The starting design is an 81-residue helical minibinder that lays its first helix against a largely helical patch of a Skp1-related protein from Auanema sp. JU1783. Every structure and binding effect described here is computed, and none has been measured.

Target: MTDKDMSIEFSTPDGGNKKVPRHMAEYSLMVKRMVELYCQDGPLTEAIPLLKLNSSTLNCLVDWMTKKANNNDASNSSRSRESHHISDERYDGDNRLQDWERNFFVNLPRKQLFQLMNAANYMEIPSLVESGSCFISERISGLDLDQIRSYMNLRSDFNDEEENSLKQKYDWLNV

Starting design: MIDINVLKTIIKHFVDNYEKKIKKAMEDDEEEAEEIKEEVEELREEALEAAEDEEDDEELKELLIEAAERFQALYRAVSSS

The predicted pose of the binder on its target:
Amino acid sequence: MTDKDMSIEFSTPDGGNKKVPRHMAEYSLMVKRMVELYCQDGPLTEAIPLLKLNSSTLNCLVDWMTKKANNNDASNSSRSRESHHISDERYDGDNRLQDWERNFFVNLPRKQLFQLMNAANYMEIPSLVESGSCFISERISGLDLDQIRSYMNLRSDFNDEEENSLKQKYDWLNV
Amino acid sequence: MIDINVLKTIIKHFVDNYEKKIKKAMEDDEEEAEEIKEEVEELREEALEAAEDEEDDEELKELLIEAAERFQALYRAVSSS
Repeated sequence: MTDKDMSIEFSTPDGGNKKVPRHMAEYSLMVKRMVELYCQDGPLTEAIPLLKLNSSTLNCLVDWMTKKANNNDASNSSRSRESHHISDERYDGDNRLQDWERNFFVNLPRKQLFQLMNAANYMEIPSLVESGSCFISERISGLDLDQIRSYMNLRSDFNDEEENSLKQKYDWLNV
Repeated sequence: MIDINVLKTIIKHFVDNYEKKIKKAMEDDEEEAEEIKEEVEELREEALEAAEDEEDDEELKELLIEAAERFQALYRAVSSS
């Protein structure tokens, strides 16, 4: 057990369970608020139930948190986003994906990527929402709006490979 | 299926990508810059048409209108010189 660094346990309805170091779990602002509240009254002793994630999405999320921690290990550039000519919704001029982020997202099937992004929004993980949204925006650049709507409206019943196979085999069904 | 807040962030980056593409093209290749300006105008028009067609999801309708406004602002900024 590390000196001050406690672990946060997550659970999912389908039986998933992961323990994550506190500093990684606190990429989630939802978790950060819970830890601040409960650590004033004593340590967290129970798993945090993530009712909107399945085990696969939790595993993917923990993998992302681990890679983020490793790649930002000094983590610090302490350049805060409020330090510039701030207007609402605006950001720094340079928001390119790092190579590790692109490699992480490109290896995810589209269905899993969208499930991860919804999980990031649910858990309030701004860095994951930003980097994943940047990746998706690159994937849809150059498409017309109908193609973008088709890409973004994929139902979670099929992954991209399954959908492409069905489209090739039953083209008249997918007009 | 994807949450509206995530979609809003994606659109922000999407518009920013076009701004970067136009700025670079205006330095290097005037014909390419004009082609990208036409793409931006087409995207603006298509976003407004999609917003008009959206009857069920008011948040999505508003987001499409906002996207069109962002594309219009971009078009005006790069065309006013």

Below, residues numbered up to 81 are the binder's and higher numbers are the target's. The binder's opening loop hydrogen-bonds to target N118 and N121 and rests I2 on F114 and M152. Along the first helix, V6, T9, I10, H13, F14 and N17 face the target, while E46 on the second helix reaches target L145. Each mutant is made from the best design so far.

## Mutant 1

Binder I2 sits on target F114 and M152, and T9 on V129, E130 and S133. Do I to F at position 2 and T to I at position 9 favor or disfavor binding?

They are predicted to disfavor it. F2 adds M117 and I136 to its contacts, but I9 keeps only S133. The ring may be too bulky, or isoleucine may suit a partly polar spot less well than threonine.

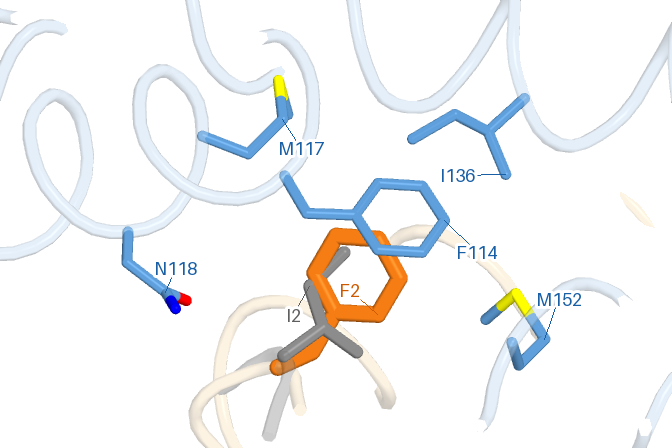
I to F at position 2 near F114 and M152, with the old side chain gray, the new orange and target residues blue. The close-ups each come from a single predicted structure, whose polar contacts are dashed; some don't hold up in repeat predictions, and the text doesn't count them.

## Mutant 2

Binder I10 lies against target S133, I136 and S137, D16 has no steady partner, and K20 grazes N95. With I to E at position 10, D to Y at position 16 and K to S at position 20, is binding tighter?

No; predicted binding is far weaker, and the binder cannot be reliably placed. Burying a charge beside nonpolar I136 is a plausible cause, though the mutations are not separated.

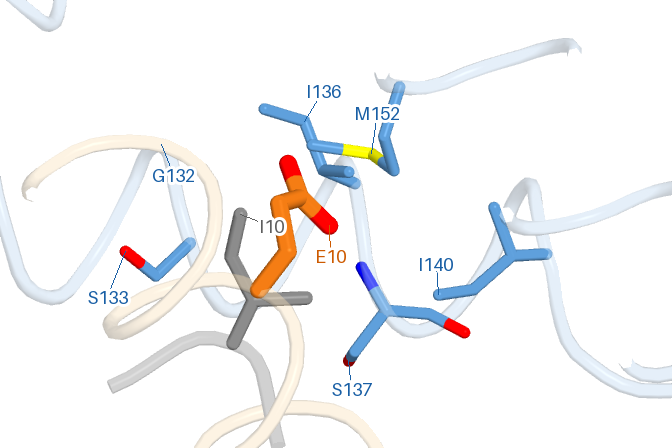
I to E at position 10, overlaid on the earlier pose, near target S133, I136 and S137.

## Mutant 3

Binder I10 has those same neighbors, and K12 brushes target E130. How does a mutant with I to M at position 10 and K to N at position 12 compare?

It is predicted to bind much more weakly. M10 reaches target M152, but F14 leaves S141, N17 loses its hydrogen bond to S137, and N12 finds no lasting contact. The longer methionine may unsettle the helix's fit.

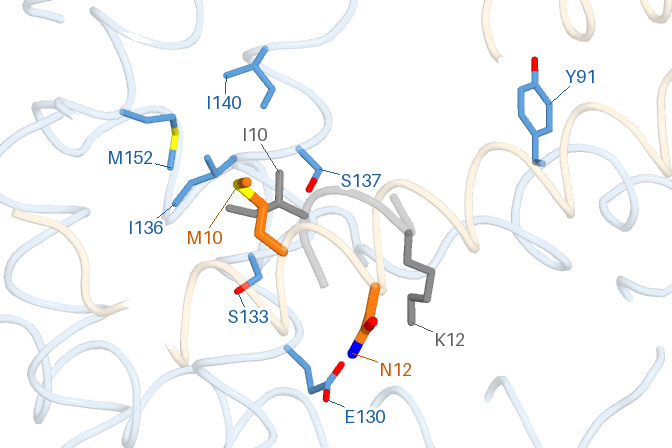
I to M at position 10 and K to N at position 12, with target E130, I136 and M152.

## Mutant 4

Binder N5 skims target N121, and N17 hydrogen-bonds to S137 and S141. What happens to affinity with N to T at position 5 and N to H at position 17?

Predicted affinity falls. T5 settles against N121, but H17 keeps only the bond to S141. Perhaps the rigid ring fits poorly between the two serines.

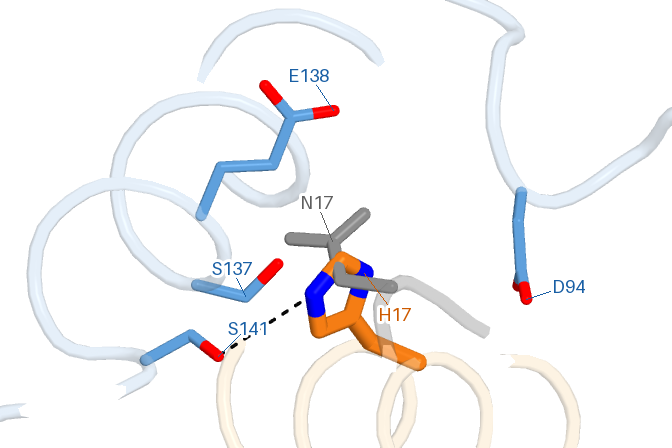
N to H at position 17 beside target S137, E138 and S141.

## Mutant 5

Binder N17 bonds to those serines, while A50 lightly touches target L145 and R149. Would you keep or cut N to V at position 17 with A to Q at position 50?

Keep; predicted binding improves, and this becomes the best design so far. V17 rests on S137 and E138, and the backbone at I10 and F14 now hydrogen-bonds to S137. Q50 only grazes R155. A compact nonpolar side chain at 17 may let the helix seat better, though either mutation could contribute.

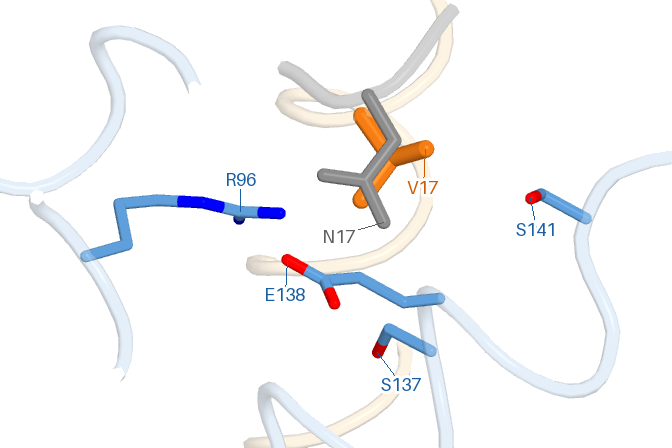
N to V at position 17 near target S137 and E138, with the old binder overlaid on the new pose.

## Mutant 6

Binder D16 lacks a steady contact, E42 brushes target L145, and Q50 brushes R155. Do D to W at position 16, E to F at position 42 and Q to W at position 50 tighten the hold?

Seemingly not; the modelled grip loosens sharply. W50 meets L154, but W16 only skims D94 and F42 has no stable partner. The backbone bonds to S137 vanish, suggesting that the added bulk disturbs the first helix's seating.

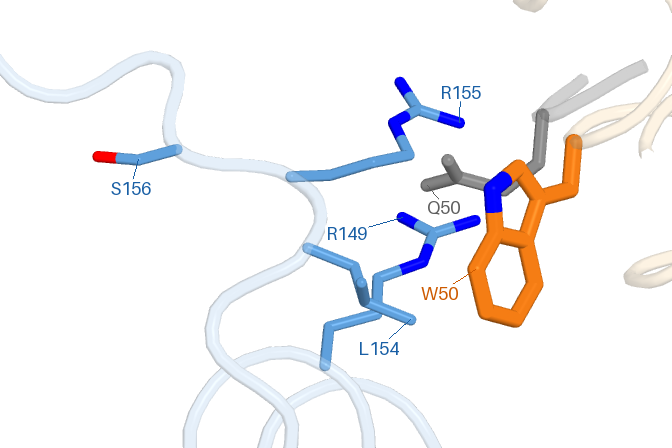
Q to W at position 50 near target R149, L154 and R155.

## Mutant 7

Binder T9 touches target V129 and S133, and I10 lies on S133 and I136. Do T to S at position 9 and I to M at position 10 favor binding?

They strongly disfavor it in the prediction. S9 hydrogen-bonds to S133 and M10 again reaches M152, while V17 loses S137 and E138. Both methionine mutants shed contacts farther along the helix, which points to a shape requirement at position 10.

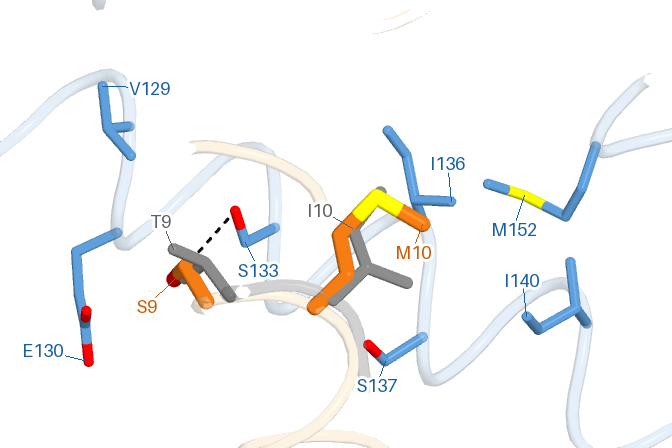
I to M at position 10 and T to S at position 9, with target S133, I136 and M152.

## Mutant 8

Binder V6 sits on target M117 and N121, F14 covers S137, I140, S141 and I148, and Q50 grazes R155. Is binding tighter with V to Q at position 6, F to L at position 14 and Q to I at position 50?

No; binding is expected to be far weaker, and no dependable pose emerges. A longer, polar glutamine may fit badly against M117, but there are no contacts to confirm this.

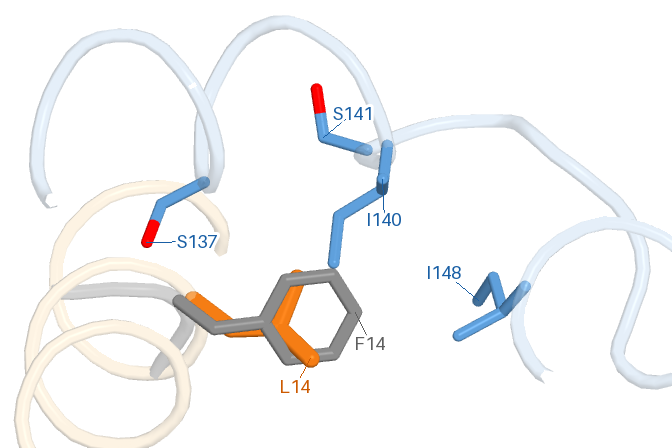
F to L at position 14, overlaid on the earlier pose, near target I140 and I148.

## Mutant 9

Binder I2 touches target F114, F14 covers the patch just described, and V17 meets S137 and E138. How does the design bind with I to L at position 2, F to L at position 14 and V to I at position 17?

It is predicted to bind more tightly, and all three mutations carry forward into the best design so far. The side chains keep their neighbors, except that L14 gives up I148, and N5 gains a hydrogen bond to N121. These conservative swaps probably refine the fit. Leucine at 14 is tolerated here, so it is unlikely to explain the previous result alone.

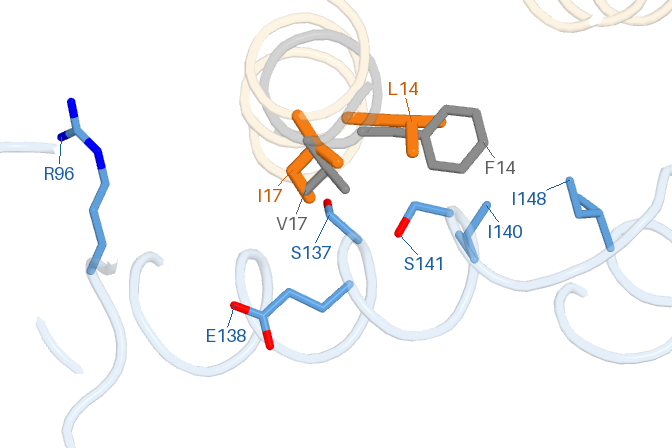
F to L at position 14 and V to I at position 17, with target S137, E138 and I140.

## Mutant 10

Binder L2 leans on target F114, and N5 hydrogen-bonds to N121. How does affinity respond to L to T at position 2 and N to Y at position 5?

Predicted affinity falls steeply. Y5 spreads over M117, N121 and V129, but T2 merely brushes N118 and the pose shifts. Losing the nonpolar contact with F114, making room for tyrosine, or both may displace the binder.

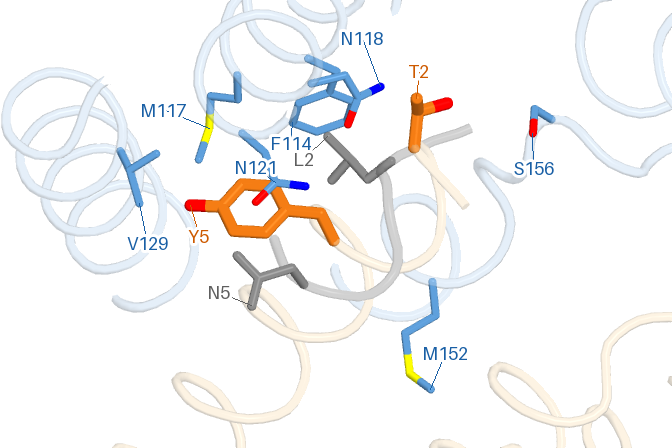
N to Y at position 5 and L to T at position 2, with target F114, M117 and N121.

## Mutant 11

Binder D16 just reaches target R96, and E42 just reaches L145. What is your call on D to F at position 16 with E to D at position 42: keep, cut or indifferent?

Indifferent; predicted binding is flat, and neither is adopted. F16 lies against R96, which also gains a hydrogen bond from H13, while D42 still skims L145. These edge contacts appear to add little.

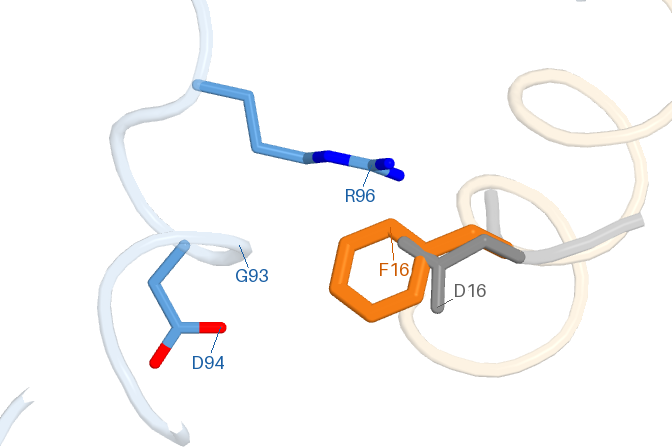
D to F at position 16 near target G93, D94 and R96.

## Mutant 12

Binder L2 rests on target F114 and V6 on M117 and N121, while K20 sits near the similarly charged R96. Do L to K at position 2, V to A at position 6 and K to R at position 20 give a firmer hold?

Seemingly not; the predicted grip loosens greatly, leaving the pose uncertain. A charge at 2 and a smaller side chain at 6 probably weaken the nonpolar packing around F114 and M117.

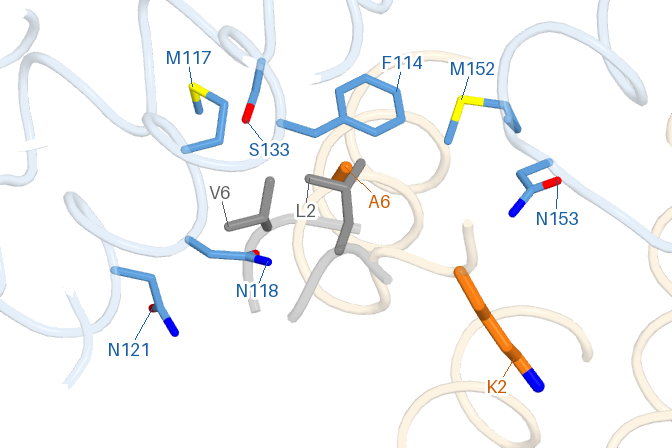
L to K at position 2 and V to A at position 6, overlaid on the earlier pose, near target F114 and M117.

## Mutant 13

Binder H13 hydrogen-bonds to target E130 and touches S133 and C134, K20 neighbors R96, and Q50 now meets L154 and bonds to the R155 backbone. Is binding favored by H to L at position 13, K to E at position 20 and Q to E at position 50?

It is predicted to be disfavored. E20 and E50 form salt bridges with R90 and R149, respectively, and L13 keeps the packing but cannot bond to E130. The new charge pairs may not repay the lost hydrogen bonds.

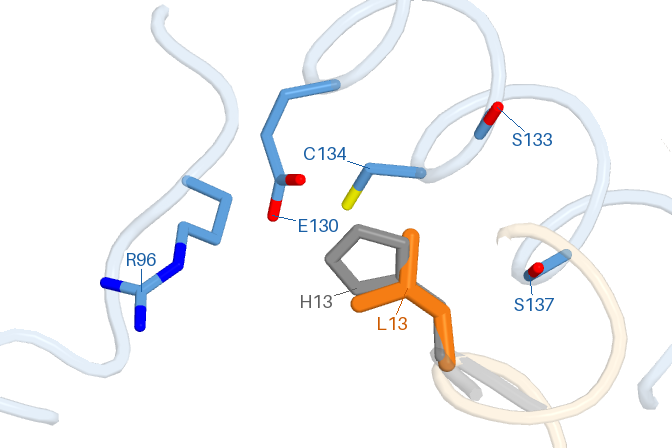
H to L at position 13 beside target E130, S133 and C134.

## Mutant 14

Binder L2 touches target F114, D3 hydrogen-bonds to N118 and N121, and H13 bonds to E130. Does the design bind more tightly with L to H at position 2, D to Y at position 3 and H to N at position 13?

No; computed binding is far weaker, with no trustworthy placement. Several established contacts are put at risk together, so the cause cannot be narrowed to one.

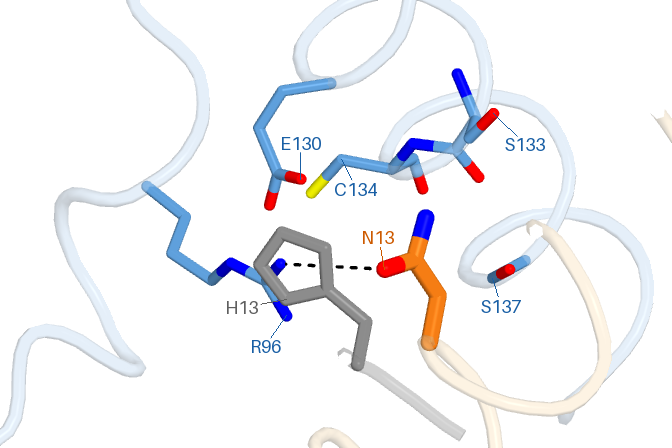
H to N at position 13 near target E130, S133 and C134.

## Mutant 15

Binder D53 lies against target R155, while E66 on the third helix has no steady contact. How does binding compare after D to A at position 53 and E to D at position 66?

It is predicted to be about the same, and the best design so far stands. Neither new residue engages the target, so the contact between D53 and R155 seems dispensable.

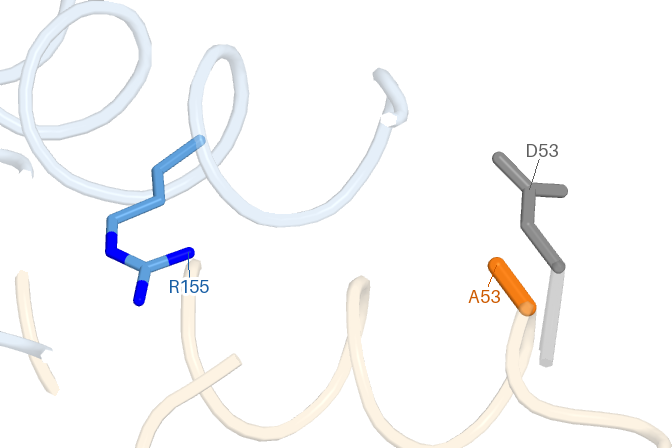
D to A at position 53 beside target R155.

## Mutant 16

Binder M1 makes a backbone hydrogen bond to target N118, and Y18 rests on S141. What do M to R at position 1 and Y to V at position 18 do to affinity?

Predicted affinity falls sharply. R1 keeps the backbone bond, but V18 loses touch with the target, and the packing of D3 on N118 and L14 on S137 disappears. Tyrosine may help steady the helix, though the added charge could also matter.

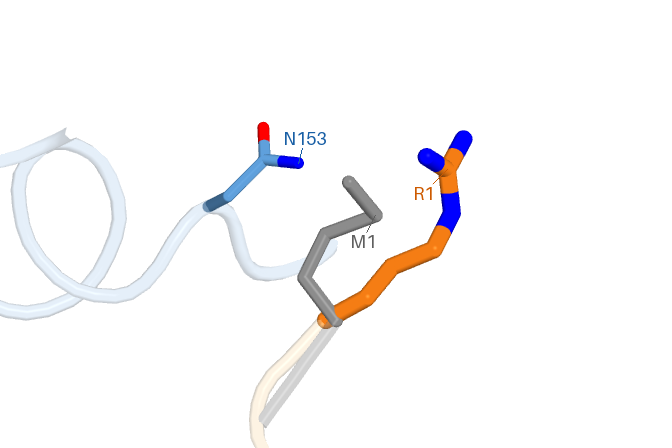
M to R at position 1 near target N153.

## What this target wants

The best design overall is mutant 9, predicted to bind better than the start. It carries I to L at position 2, F to L at position 14, N to I at position 17 and A to Q at position 50.

Final design: MLDINVLKTIIKHLVDIYEKKIKKAMEDDEEEAEEIKEEVEELREEALEQAEDEEDDEELKELLIEAAERFQALYRAVSSS

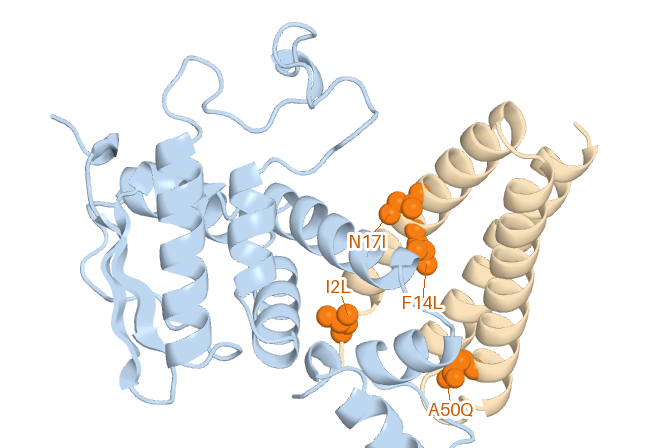
The final complex, with the target pale blue, the binder pale orange and side chains that differ from the start as orange spheres.

Because the mutations come in groups, preferences at single positions are inferences. The predictions favor a row of branched nonpolar side chains on the binder: L2 on target F114, V6 on M117, I10 on I136, L14 on I140, and valine or isoleucine at 17 over S137 and E138. They also favor keeping the flanking hydrogen bonds from D3 to N118 and N121 and from H13 to E130, along with Y18 against S141 and Q50 beside L154 and R155.

The predictions argue against polar or charged replacements at 2, 6 and 10, methionine at 10, and a shrunken side chain at 6. Mutants that add aromatic rings or salt bridges around the edges show no predicted gain, so a well-seated first helix appears to matter more than extra contacts.